# Reshaping a nanobody interface against a DUF4936 family protein

The site on this bacterial DUF4936 family protein posed a problem of mixed chemistry. Aromatic and aliphatic side chains from its helices and strands lay beside glutamate, arginine and histidine, so a binder had to cover oily surface while giving polar groups suitable partners.

Target sequence: MNIYHVWCNLKESRRDLEFAENVRALMEFLVKSGDMSAWRLTRRKLGFGPNELGEFHITMEFPSLVELEKTFGDMARRSGELEELHRKVFVMVTDFRSGLSRDFPDKERSG

Starting nanobody (VHH): QVQLVESGGGLVQPGRSLRLSCAASGYIFSPLLMAWYRQAPGKQRELVASISLLGTTTYADSVKGRFTISRDNGKNTVYLQMNSLKPEDTAVYYCNVDPFGYWGQGTQVTVSS

All structures and binding outcomes here were computed, and none was measured. Numbering is sequential along each chain rather than by an antibody scheme.

In the starting model, CDR1 residues L32 and L33 rested against target F72, while S52 and T56 in CDR2 hydrogen-bonded to target E69. In CDR3, N96 hydrogen-bonded to target R78, and F100 lay against target M75 and H86. Each mutant was built on and compared with the baseline, the best design up to that point.

## P99I

In terms of predicted binding, P99I was an improvement over the starting design. The CDR3 proline had only grazed target H86. Isoleucine reached target F72, M75 and H86 and hydrogen-bonded to H86 through its backbone. Binder Y37 also gained a hydrogen bond to target R78, while binder F100 stopped leaning on H86. Replacing proline frees a backbone NH, and this, along with a larger nonpolar side chain, may have helped. P99I was carried forward.

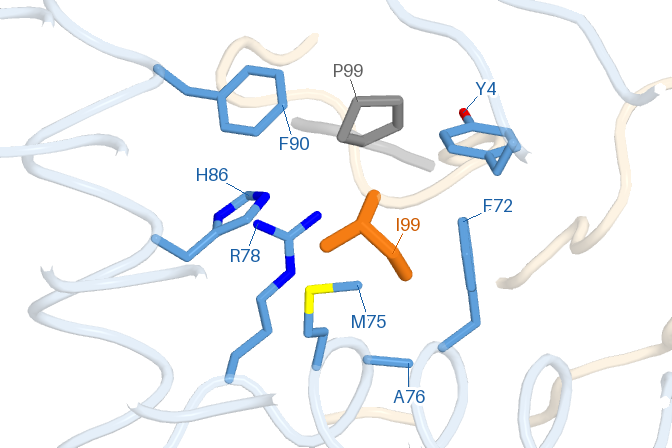
P99I, with the old side chain in gray, the new one in orange, and target residues including F72, M75 and H86 in blue. These views use one predicted model apiece and draw its polar contacts as dashes; the text goes by what most predictions agree on, which may be fewer bonds.

## I28T+L32W

The prediction for I28T+L32W was enhanced binding. In CDR1, L32 had touched target Y4, L68 and F72. Tryptophan gave up Y4 but added L65, E69 and L100. Binder T28 brushed target R97, where isoleucine had made no lasting contact. The broad indole plausibly covered the helix better, although neither substitution was tested alone. Both joined the baseline.

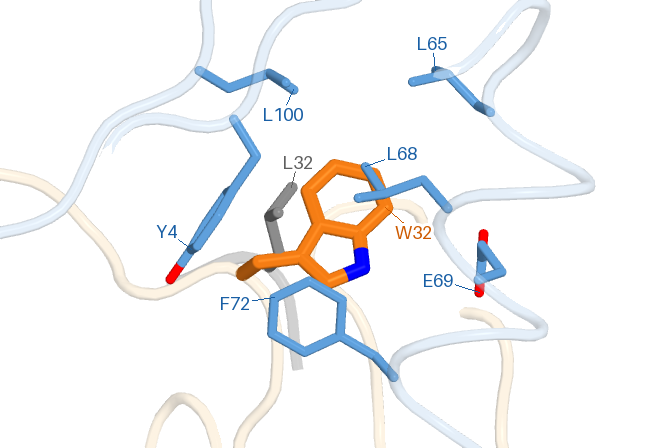
L32W among target Y4, L65, L68, E69, F72 and L100.

## L33I

The L33I mutant was expected to bind about as well as the baseline. Both isomers lay against target F72, offering similar nonpolar bulk. Elsewhere, gains such as binder L47 meeting target R77 came with losses such as binder W32 leaving target L65. The baseline kept leucine.

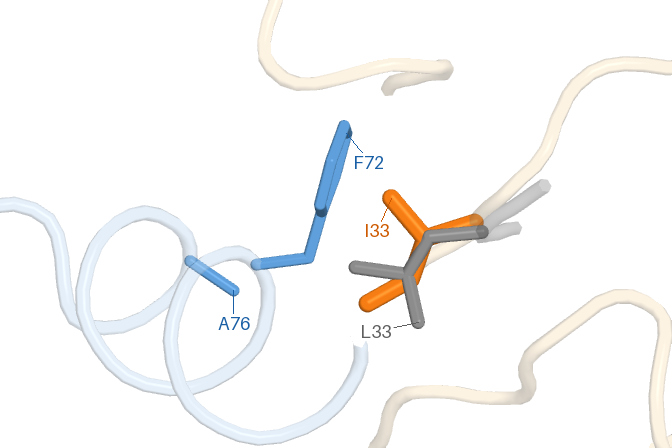
L33I beside target F72 and A76.

## L33F+F100Y

Relative to the baseline, L33F+F100Y seemed to disfavor complex formation in the model. Binder F33 kept target F72 and added A76, while Y100 sat against target F96, as phenylalanine had by then, but lacked its backbone hydrogen bond to target R78. That loss or crowding at position 33 could have been responsible. The pair was dropped.

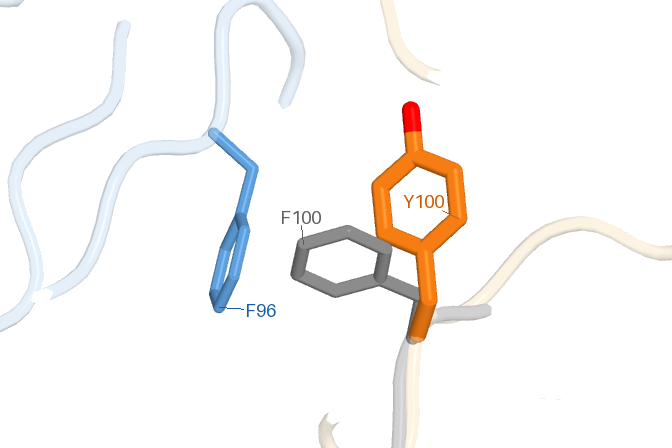
F100Y beside target F96.

## L33M+F100L

With L33M+F100L in place, predicted binding stayed about level. Binder M33 still met target F72, and L100 preserved both the contact with target F96 and the backbone hydrogen bond to target R78. An aromatic ring therefore appeared unnecessary at position 100. The baseline was unchanged.

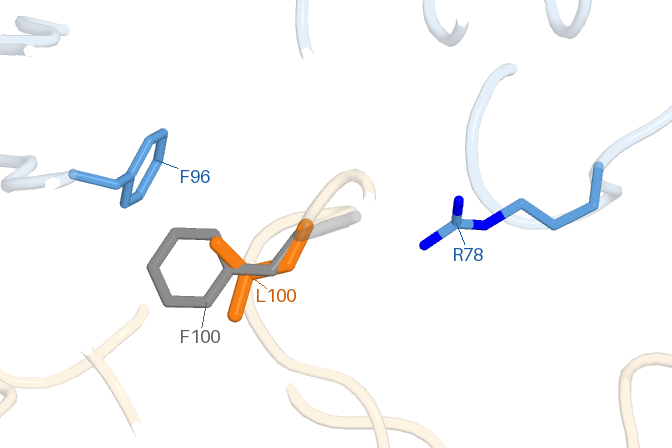
F100L with target R78 and F96.

## L33F+I99T

For computed binding, L33F+I99T was a step backward. Binder F33 again reached target A76 as well as F72. Threonine at 99 hydrogen-bonded to target H86 and kept M75 and A76, but lost the close fit of isoleucine against F72, R78 and H86. Reduced nonpolar coverage was a plausible cost, though this mutant could not separate it from the effect of the ring at 33. Neither substitution was kept.

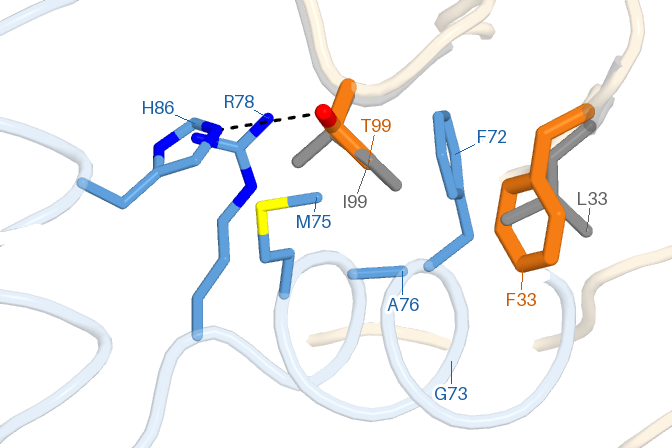
L33F+I99T near target F72, M75, A76, R78 and H86.

## L33V

For L33V, the model pointed to reduced binding. Valine still touched target F72, but the framework lost ground: Y37 gave up its hydrogen bond to target R78, and L47 left target A76. Binder W32 lost target L65 while gaining a hydrogen bond to E69. Since isoleucine and methionine had been tolerated, valine was perhaps too short to support the surrounding fit. It was set aside.

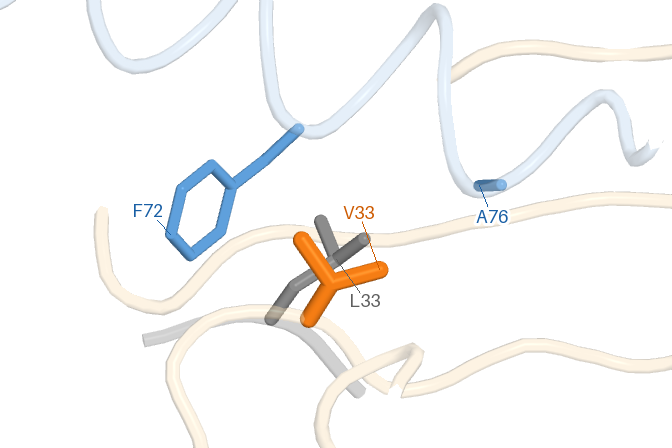
L33V next to target F72 and A76.

## L54Y+I99E

The L54Y+I99E mutant was predicted to bind far less avidly than the baseline. Binder L54 had contacted target L65, and I99 had nestled among target F72, M75, A76, R78 and H86. The mutant could not be placed reliably, so its contacts were unknown. Burying a carboxylate in largely nonpolar surroundings may have been costly, but the bulkier tyrosine in CDR2 could also have contributed. Both were discarded.

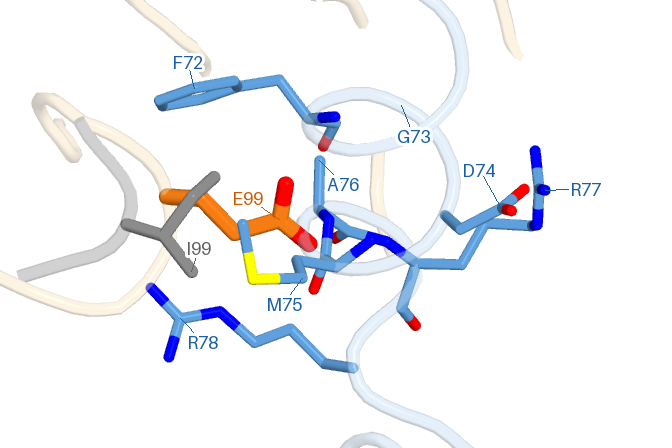
I99E laid onto the earlier design's pose, near target F72, M75, A76 and R78.

## Y27L

Y27L appeared to leave modelled complex formation essentially unaffected. The CDR1 tyrosine had only skimmed target S98, and leucine found no steady partner, suggesting that little depended on this side chain at that stage. The baseline retained tyrosine.

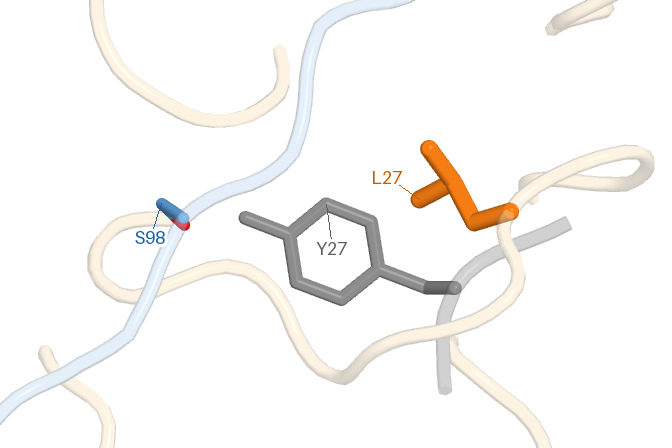
Y27L near target S98.

## G101P

With G101P in place, predicted binding rose sharply. The CDR3 glycine had hardly reached target F90, whereas proline settled against both F90 and V91. Binder F29 also gained target F96 and R97, and Y102 hydrogen-bonded to target K11. Some contacts disappeared, including hydrogen bonds from binder D98 to target S98 and from the I99 backbone to target H86. Proline probably supplied nonpolar surface to this helical patch while restricting a flexible loop. It entered the baseline.

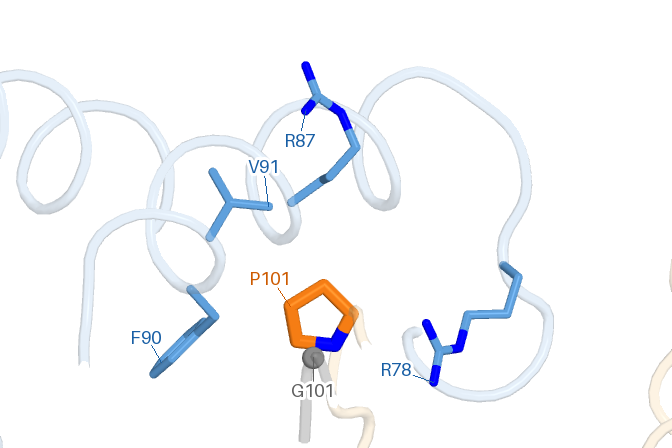
G101P with target R78, R87, F90 and V91.

## S52T

In predicted binding, S52T was a step back from the new baseline. Threonine preserved the serine's hydrogen bond to target E69 and pressed more closely against that residue. The contacts did not explain the decline, although the added methyl may have fitted awkwardly. Serine stayed.

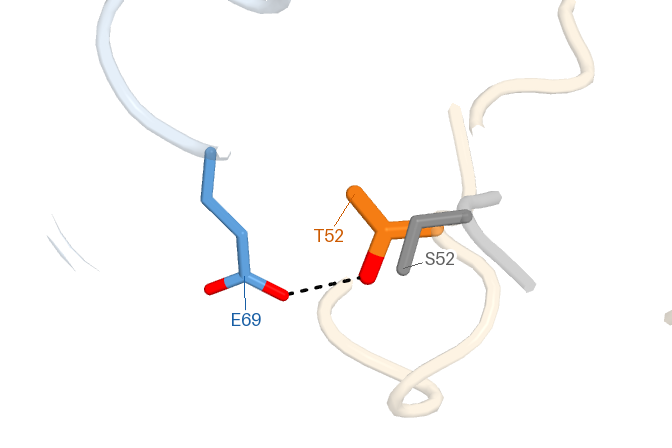
S52T beside target E69.

## P101N

The computed verdict on P101N was greatly reduced binding. Asparagine kept target F90 but lost V91, while binder F29 left target F96 and Y102 lost its hydrogen bond to target K11. Like glycine, asparagine lacks a rigid, nonpolar ring, which supported the idea that shape and hydrophobicity mattered here. Proline was retained.

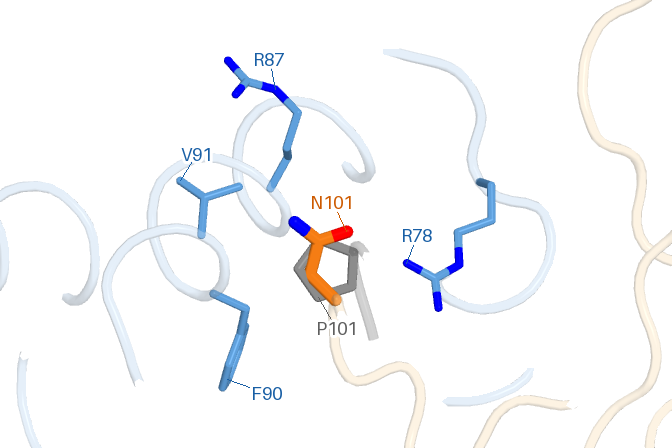
P101N with target R78, R87, F90 and V91.

## S52V+D98F

The S52V+D98F mutant was expected to bind much less avidly than the baseline. Valine lost the serine's hydrogen bond and scarcely reached target E69. In CDR3, D98 had rested on target F96, whereas phenylalanine met target Y4, F72 and M75. Binder F29 also lost target F96 and S98. The missing hydroxyl, a disruptive new ring, or both could have outweighed the added hydrophobic contact. The pair was rejected.

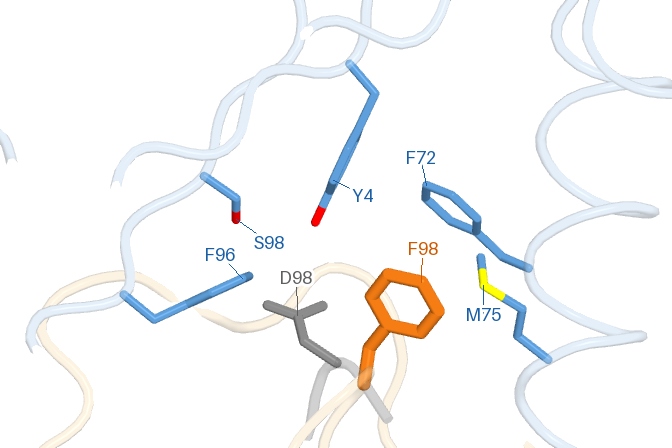
D98F among target Y4, F72, M75, F96 and S98.

## I99T

On its own, I99T seemed to disfavor complex formation in the prediction. Threonine again hydrogen-bonded to target H86 and held M75 and A76, but gave up the isoleucine's packing against F72, R78 and H86. Isolated this way, the result suggested that a new polar bond did not repay the lost nonpolar coverage. Isoleucine remained.

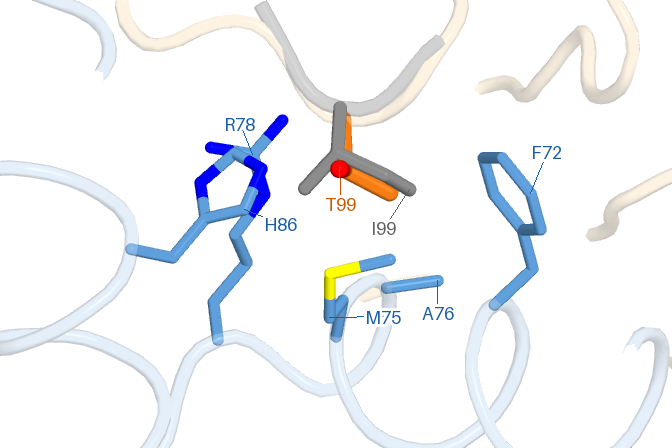
I99T among target F72, M75, A76, R78 and H86.

## L33I+F100M

With L33I+F100M installed, modelled binding rose. Both positions kept their partners: I33 lay against target F72, and M100 met target F96 while its backbone hydrogen-bonded to target R78. Binder L47 gained target R77, and Y102 lost its bond to target K11. These contacts offered no clear explanation. L33I had been neutral earlier, but on a different baseline, so methionine could not take sole credit. Both substitutions were carried forward.

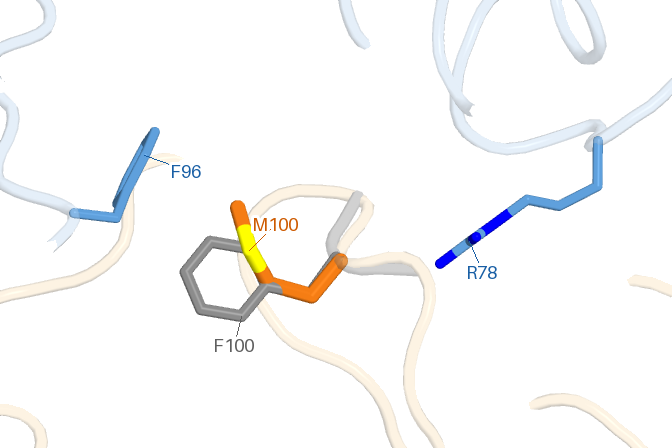
F100M with target R78 and F96.

## S52A

In terms of expected binding, S52A was a large step backward. Alanine could not hydrogen-bond to target E69 as serine had, and binder W32 also lost its hold on that glutamate. Read with the threonine and valine mutants, this implied that position 52 needed a hydroxyl on a small, unbranched side chain. Serine was kept.

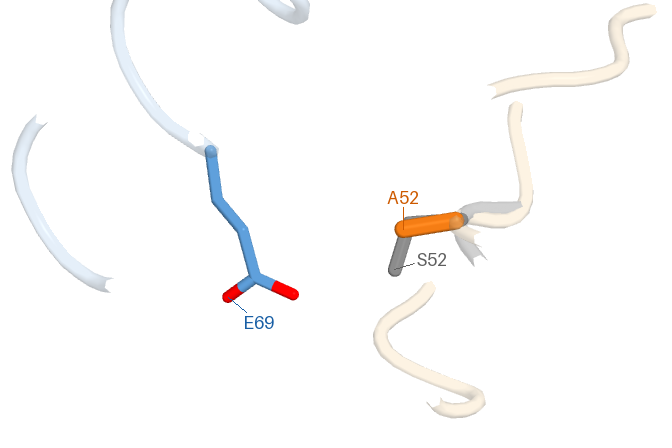
S52A beside target E69.

## F29G

The prediction for F29G was no appreciable change in binding. The CDR1 phenylalanine had spread across target F96, R97 and S98, while glycine made no stable contact. Binder T28 moved against target R97 and perhaps compensated, or the ring may have contributed less than its footprint suggested. The baseline stood.

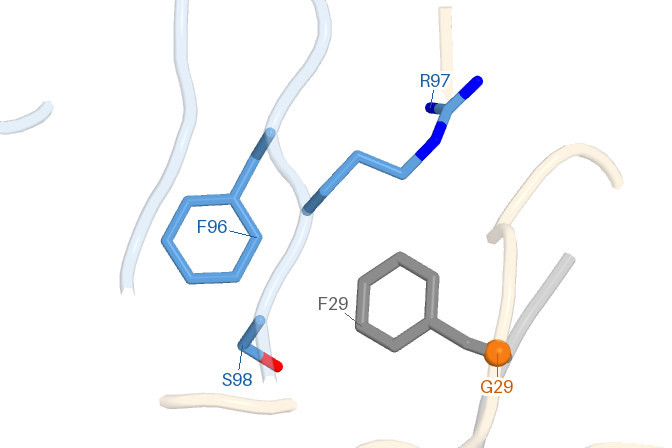
F29G near target F96, R97 and S98.

## N96D+I99L

The N96D+I99L mutant was predicted to bind less avidly than the baseline. Aspartate turned the hydrogen bond with target R78 into a salt bridge. Leucine kept target M75 and A76 and made a backbone hydrogen bond to R78, but lost the isoleucine's snug contact with R78 and H86. Binder Y27 and L47 also left target F96 and R77, respectively. The cost of desolvating a charge or the altered branching might have been responsible. Neither substitution was adopted.

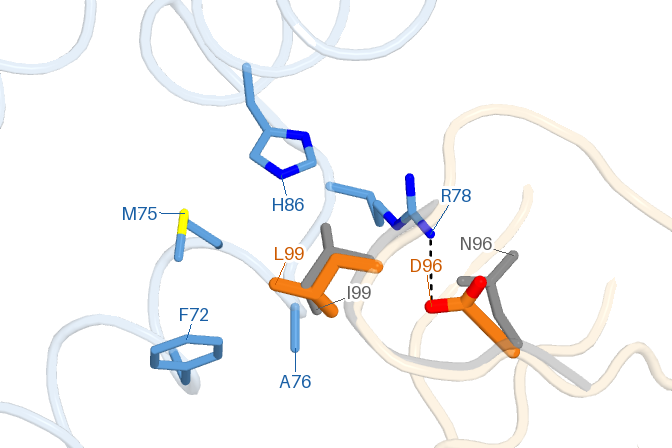
N96D+I99L near target F72, M75, A76, R78 and H86.

## I28T+L32W+L33I+P99I+F100M+G101P

The best design overall combined these substitutions. It had a confidently modelled interface and was predicted to bind far better than the starting nanobody.

Final sequence: QVQLVESGGGLVQPGRSLRLSCAASGYTFSPWIMAWYRQAPGKQRELVASISLLGTTTYADSVKGRFTISRDNGKNTVYLQMNSLKPEDTAVYYCNVDIMPYWGQGTQVTVSS

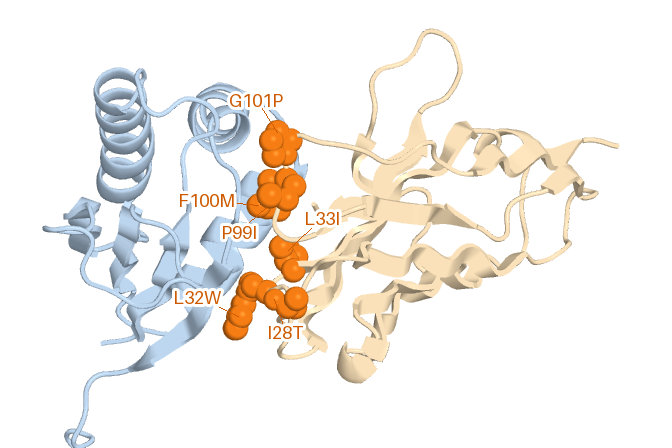
The whole final complex, with the target in pale blue, the binder in pale orange, and side chains that differ from the start as orange spheres.

## What the target wanted from a binder

The predictions favored a nonpolar stretch in CDR3: isoleucine at 99 against target M75, A76, R78 and H86, a hydrophobic residue such as methionine at 100 against target F96, and especially proline at 101 against target F90 and V91. In CDR1, they favored tryptophan at 32, introduced alongside T28, and a medium-sized, nonaromatic hydrophobic residue at 33, both covering target F72. Positions 27 and 29 appeared more forgiving.

Among polar contacts, the models preferred serine at 52 facing target E69. Binder T56 also bonded to that glutamate, and Y37 and N96 to target R78, though their individual contributions were untested.

The predictions argued against removing the hydroxyl or adding a branch at 52, shortening 33 to valine, making 99 polar, or placing glycine or asparagine at 101. Phenylalanine at 33 or 98, tyrosine at 54 or 100, aspartate at 96 and leucine at 99 also warranted caution, although each appeared only in paired substitutions.